# Fitting a Minibinder to a Bacterial Glutaredoxin

A protein surface that mixes nonpolar and acidic side chains poses a chemical problem: a binder has to cover the nonpolar groups without stripping water from charges and backbone groups that it cannot pair. The site considered here, on a bacterial glutaredoxin, was such a surface.

Target sequence: MTVDTGAHVDPTSPAIQDLIREQVTGHPVVLYMKGTPQFPMCGFSGTVIQILKACGVKDIFSVNVLEHPAIREGVKTYANWPTIPQLYVNGEFVGGCDIAREMYQSGELQQLLGTTPQA

Starting minibinder, 69 residues: QKFKSMSKKEQIKRIKRKMAKLRKKVKETSDIRAKIKYRRKAYQLRHYLEKLESGYFNIDFEAIEKLLQ

A model of the two together, with the target as the first chain:
């Protein structure tokens, strides 16, 4: 399945919005970030990766928005949230770096992730 | 309309007051999903607060008013 995600593509189109919906509902933990988990290209993105690893998340479905301009802009519409990174757990938008950090510090992110489907 | 006509100083003060109320609601609720919603609203208001404090011309006052409700 090859949805075009280039800069010329309308980020609010059904094709892009449906792709995002399938991504966030198809995996327990989804992160839209700049870079990859191995090579974050933004400190905010890197911080969320570190937080998720500290929570014991082994599988992060990450989307590098720098390689997918239509997704980078489309996810802002999808979540009604203007910035990257964006964290989704079990199909629900949680927030960006600041919210993930606050929830990690309070133990609430670990609680939310404990409801993630696992073996 | 009323928020838009306030001085910048009053606008900032009102945003900060709402942010404090939202953070209090985060502490008071036990529902994690409700906490997430309150946290998101508070951070959205912080985004607009930074724009106001930096002197941006193109402020979406209607969006701010919705968040202040």
């Amino acid at each position: 399945m090859t949805v075009d995600t280039g800069a010329h593509v309308d980020p609010t189109s059904p094709a892009i919005q449906d792709l995002i919906r399938e991504q966030v509902t198809g995996h327990p933990v989804v992160l839209y970030m700049k870079g990859t988990p191995q090579f974050p290209m933004c400190g905010f993105s890197g911080t969320v990766i570190q937080i998720l690893k500290a929570c014991g998340v082994k599988d992060i479905f990450s989307v590098n928005v720098l390689e997918h301009p239509a997704i980078r802009e489309g996810v802002k519409t999808y979540a009604n949230w203007p910035t990257i990174p964006q964290l989704y757990v079990n199909g629900e938008f949680v927030g960006g770096c600041d919210i993930a950090r606050e929830m990690y510090q309070s133990g609430e992110l670990q609680q939310l992730l404990g409801t993630t489907p696992q073996a | 309309q009323k928020f838009k006509s306030m001085s910048k100083k009053e606008q900032i003060k009102r945003i900060k007051r709402k942010m404090a109320k939202l953070r209090k609601k985060v502490k008071e609720t036990s529902d994690i999903r409700a906490k997430i919603k309150y946290r998101r609203k508070a951070y959205q208001l912080r985004h607009y607060l930074e724009k106001l404090e930096s002197g941006y011309f193109n402020i979406d006052f209607e969006a701010i008013e919705k968040l202040l409700q």

All structures and binding outcomes described here were computed, and none was measured.

The target presented a strand (Glu92 to Gly95), a loop (Asn80 to Thr83) and a helical region in which Ile99, Met103 and Leu112 lay among Asp98, Glu102 and Glu108. The binder met it with residues 32 to 44 of its second helix and Arg23 of its first. Each candidate was made from, and compared with, the best design so far, called the template.

## The charged side chains of the binding face

The candidate R39E+R40V was strongly disfavored by the calculation. Binder Arg39 had formed salt bridges with target Glu102 and Glu108, while binder Arg40 had lain against Trp81, Phe93 and Ile99 and hydrogen-bonded to the Phe93 backbone. No reliable complex was predicted. A carboxylate facing the glutamates was probably repelled, although the effect of valine could not be separated.

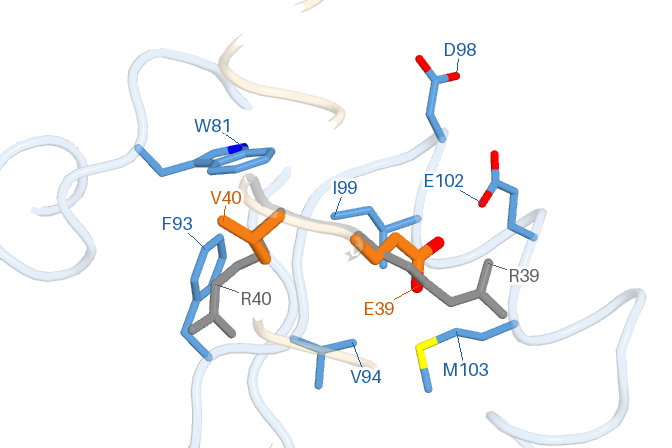
R39E+R40V is laid onto the earlier design's pose near target Trp81, Phe93 and Glu102, with old side chains gray, new ones orange and target residues blue. Only one of the repeated predictions is pictured each time, with dashes for its possible hydrogen bonds; the text follows the consensus of the predictions, so the two can differ.

R23N+R40F also gave a large predicted loss. Asparagine removed the charge that had paired binder Arg23 with target Glu102, and a phenylalanine side chain could not hydrogen-bond to the target strand. Either might have mattered, but the binder could not be placed with confidence.

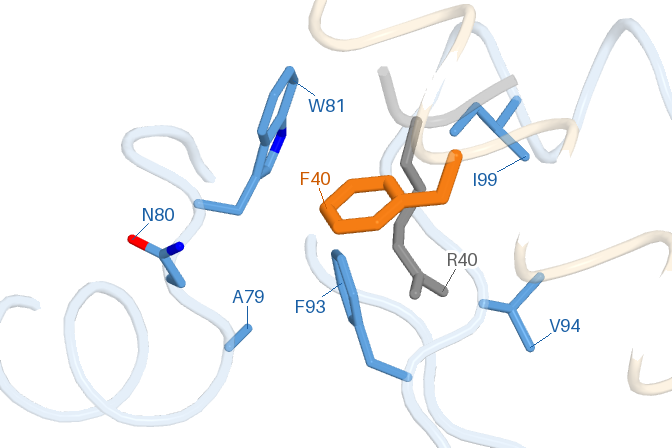
R40F is shown with target Trp81, Phe93, Val94 and Ile99.

K35L ranked lower than the template. Binder Lys35 had rested against target Glu108 and formed a salt bridge with it. With no dependable model of the new complex, it was unclear whether the lost charge or the branched, nonpolar leucine was responsible.

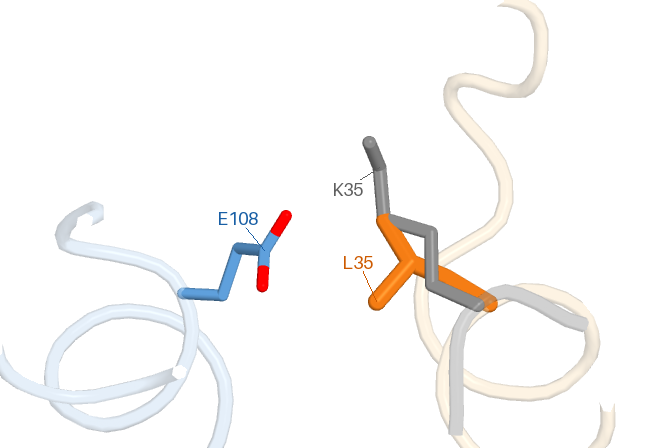
K35L is shown beside target Glu108.

## The target strand and the ends of the binding helix

R40Q was predicted to bind more tightly and became the template. Binder Gln40 kept the arginine's contacts with target Trp81, Phe93 and Ile99, and hydrogen-bonded to the backbone of Val94 as well as Phe93. An amide can both donate and accept hydrogen bonds, so it probably matched the strand better while sparing these nonpolar surroundings a charge.

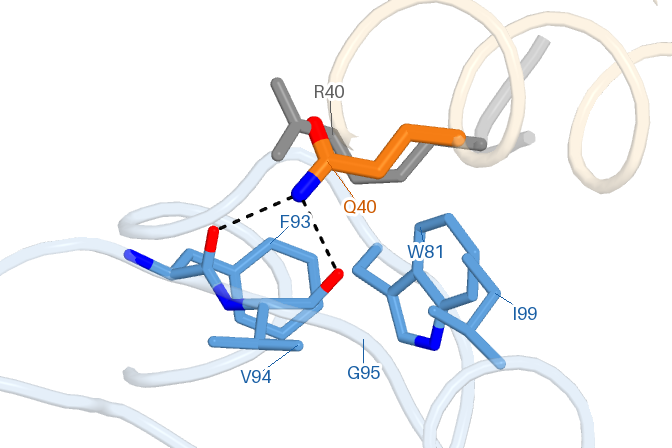
R40Q is shown with target Trp81, Phe93, Val94 and Ile99.

I32L+H47Y brought a predicted gain, and both replacements were carried forward. At one end of the binding face, Leu32 kept the isoleucine's contacts with target Glu108, Gln111 and Leu112 but gave up Met103. At the other, binder Tyr47 reached target Thr83 as well as Pro82, which histidine had already touched. Binder Arg39 also settled against target Glu102. The larger ring may have covered the loop better, but neither replacement was tested alone.

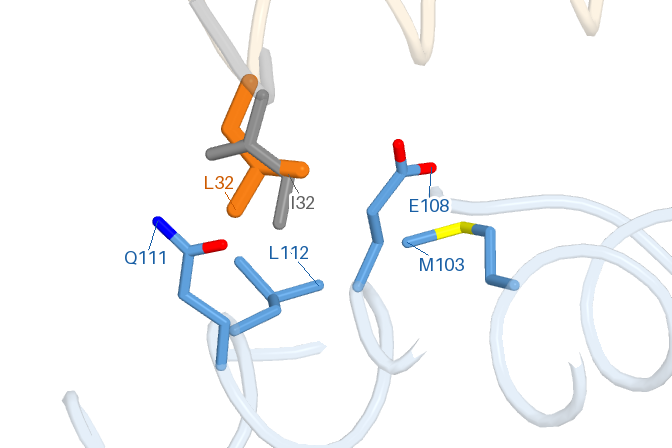
I32L is shown among target Met103, Glu108, Gln111 and Leu112.

N58G left the ranking essentially unchanged and was not retained. Position 58 lay in a binder loop, where neither residue made a lasting contact with the target.

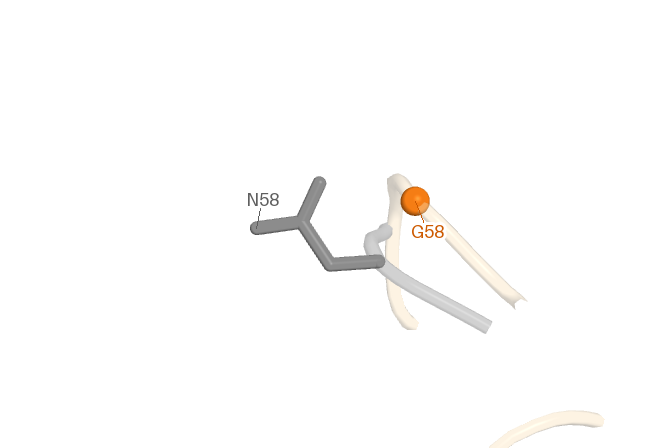
N58G is shown with no target residue near enough to draw.

The calculation strongly disfavored L32Y+I36Y. Binder Ile36 had nestled against target Val94, Met103 and Leu112, with Leu32 alongside it. The candidate yielded no trustworthy binding arrangement. Two bulky phenolic rings may have overfilled a space suited to aliphatic side chains.

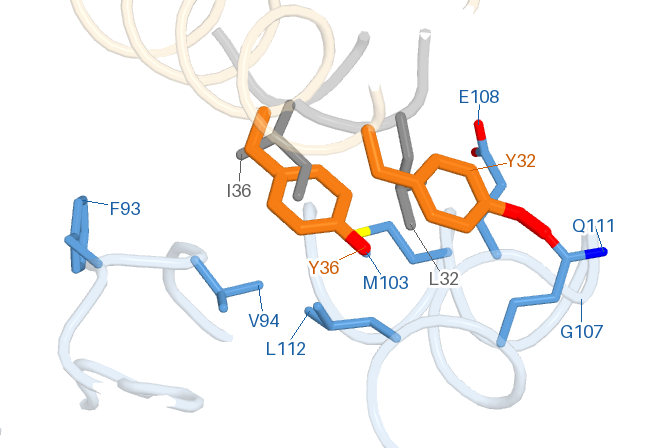
L32Y+I36Y is shown against target Val94, Met103, Gln111 and Leu112.

R33Y ranked about level with the template, which was kept. Binder Arg33 had formed a salt bridge with target Glu92, whereas tyrosine lay against Glu92 and Leu112. The added packing plausibly offset the lost ion pair.

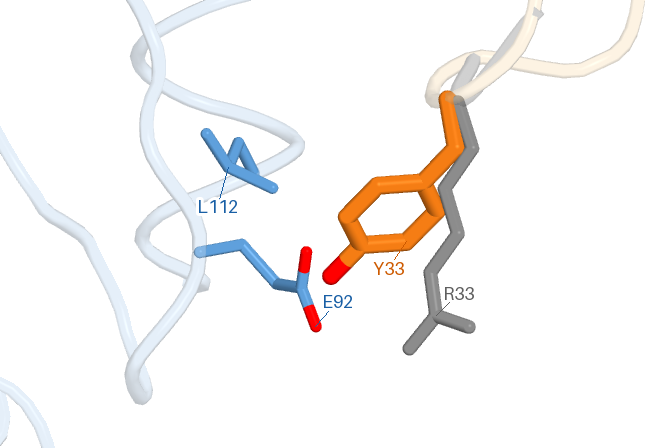
R33Y is shown with target Glu92 and Leu112.

K35G+Q44E likewise made no appreciable predicted difference and was set aside. Glycine gave up the salt bridge to target Glu108. Binder Gln44 had touched target Trp81 and hydrogen-bonded to the Asn80 backbone, while glutamate only grazed them. These interactions therefore seemed dispensable, and lost charge alone was an unlikely explanation for K35L.

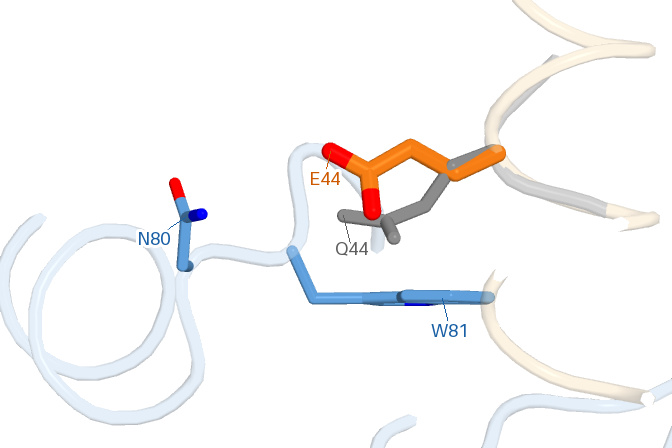
Q44E is shown beside target Asn80 and Trp81.

## The center of the interface

R39N+Q40F ranked far lower. Binder Arg39 had stretched over target Ile99 and Met103 and paired with Glu102 and Glu108, a role for which asparagine was probably too short and lacked the charge. Phenylalanine removed the amide that had bonded to the target strand. No convincing complex emerged to show which loss mattered more.

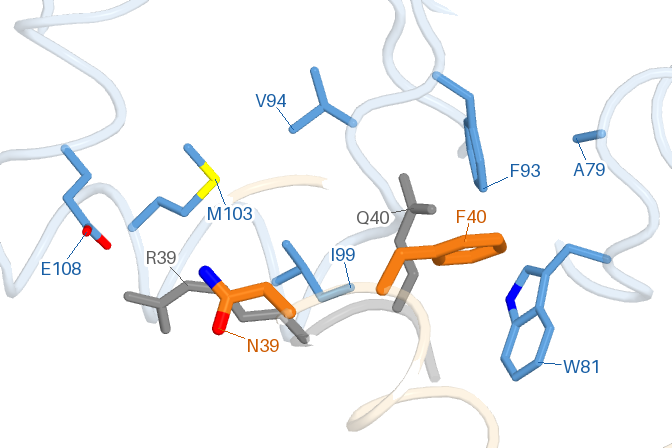
R39N+Q40F is shown with target Trp81, Phe93, Ile99, Met103 and Glu108.

K35M+Q40T was predicted to bind much more weakly. Binder Met35 made no stable contact in place of the lysine's salt bridge. Thr40 touched target Phe93 and Val94 and kept the Val94 backbone bond, but lost the Phe93 bond and the contacts with Trp81 and Ile99. Other contacts shifted too: target Glu102 paired with binder Arg46 instead of Arg23, and binder Arg39 left Ile99. The shorter threonine may have reached the strand only by repositioning the helix, although methionine could also have contributed.

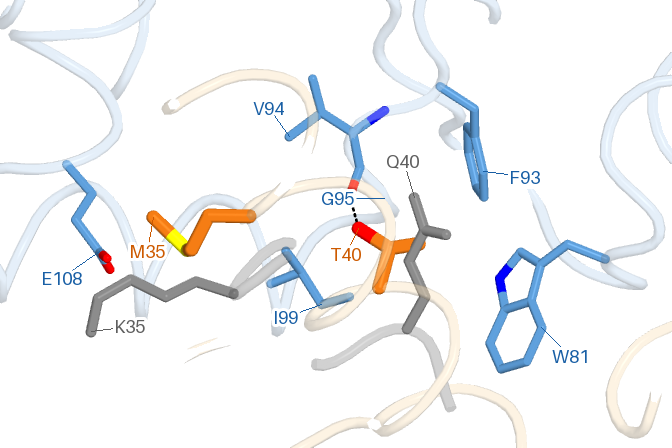
K35M+Q40T is shown with target Trp81, Phe93, Val94 and Glu108.

R23K+Q40R produced a large predicted loss. Despite its charge, binder Lys23 did not maintain the salt bridge to target Glu102. The restored Arg40 still packed against the strand but lacked the Val94 backbone bond. Since arginine had already ranked below glutamine here, the reversal probably explained at least part of the loss.

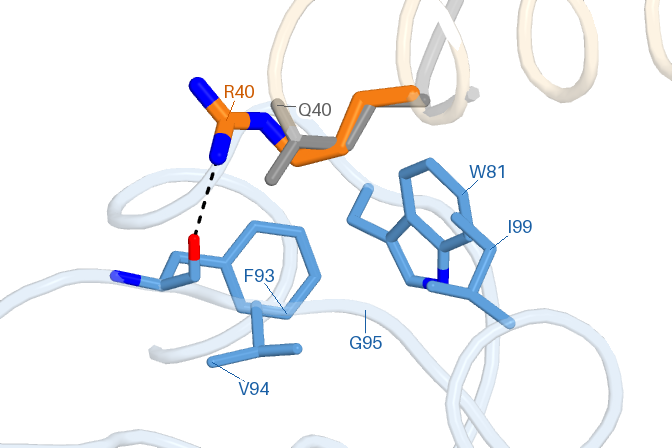
Q40R is shown with target Trp81, Phe93, Val94 and Ile99.

R39Y+Q40I was disfavored by the calculation. Binder Tyr39 preserved the packing against target Ile99, Glu102 and Met103, but exchanged the salt bridges for a hydrogen bond to Glu108. Binder Ile40 touched Trp81 and Phe93 while losing Ile99 and the backbone bonds. Packing apparently did not make up for the missing polar interactions.

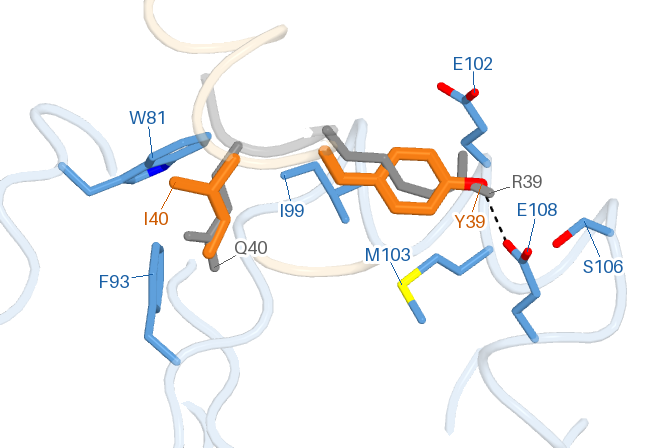
R39Y+Q40I is shown with target Trp81, Phe93, Glu102 and Glu108.

I36A was predicted to bind more weakly. Alanine no longer reached target Val94, Met103 or Leu112, and neighboring binder Leu32 lost its hold on Glu108, Gln111 and Leu112. This single replacement suggested that Ile36 both filled a nonpolar patch and seated that end of the helix.

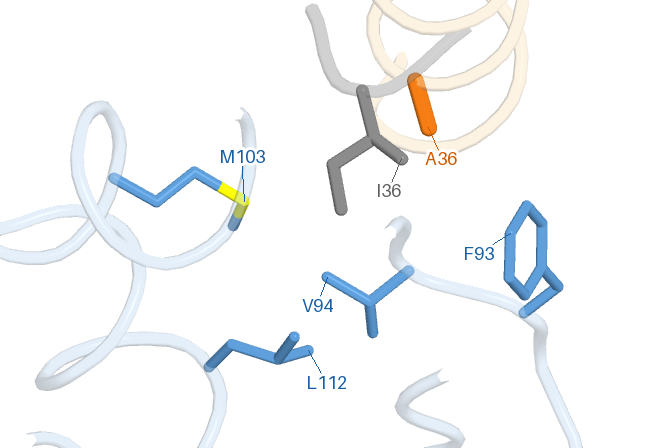
I36A is shown facing target Phe93, Val94, Met103 and Leu112.

## The tryptophan loop and the acidic helical surface

Y43F+Q44L ranked higher and became the template. Binder Phe43 stayed against target Trp81 and Asp98, without the tyrosine's Ile99 contact or hydrogen bond to Glu102. Binder Leu44 lost the Asn80 backbone bond but touched Pro82 as well as Trp81. Arg39 no longer packed against target Glu102, though their salt bridge persisted. Exposed hydrogen bonds compete with water, so a more nonpolar cover for the loop may have been worth more. Neither replacement could be credited alone.

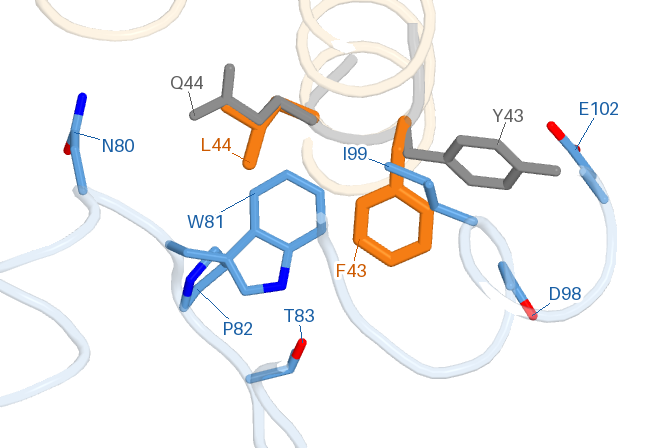
Y43F+Q44L is shown with target Asn80, Trp81, Pro82, Asp98 and Glu102.

R39Y on its own gave a predicted loss and was not kept. Tyrosine again lay against target Ile99, Glu102 and Met103 and hydrogen-bonded to Glu108, but could not reproduce the arginine's salt bridges. Because packing survived, the result pointed to the value of positive charge at binder position 39.

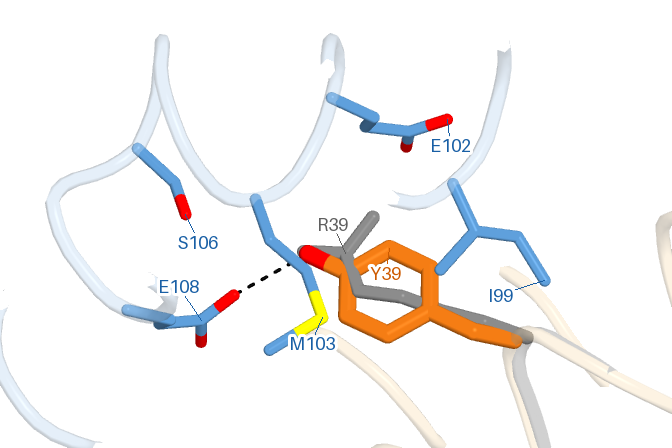
R39Y is shown among target Ile99, Glu102, Met103 and Glu108.

## The interface as a whole

The best design carried I32L+R40Q+Y43F+Q44L+H47Y. It ranked far higher than the starting design, and its interface was predicted with confidence.

Final sequence: QKFKSMSKKEQIKRIKRKMAKLRKKVKETSDLRAKIKYRQKAFLLRYYLEKLESGYFNIDFEAIEKLLQ

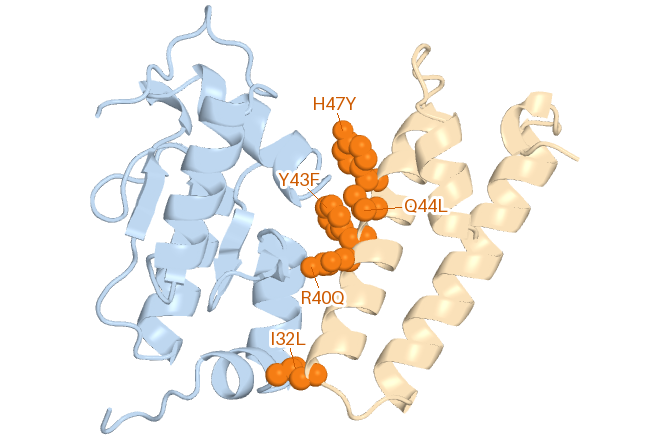
The final complex is shown with the target pale blue, the binder pale orange and side chains that differ from the start as orange spheres.

The predictions favored a binder helix with three distinct central side chains: an aliphatic Ile36 against target Val94, Met103 and Leu112; a long, positive Arg39 pairing with Glu102 and Glu108; and a neutral Gln40 amide bonding to the backbone of Phe93 and Val94. Around this center they favored, as paired replacements, binder Leu32 with Tyr47 and Phe43 with Leu44, which laid largely nonpolar groups on target Leu112 and the Trp81 loop. Binder Arg23 kept its salt bridge to target Glu102, though its contribution was never isolated.

Binder positions 33 and 58 tolerated the replacements tried, while position 35 gave mixed results. The changes to avoid, according to the calculation, were shrinking Ile36 to alanine, placing tyrosines at both 32 and 36, putting leucine at 35 and removing the positive charge at 39. Every candidate that gave up Gln40 also ranked lower, although each carried a second replacement.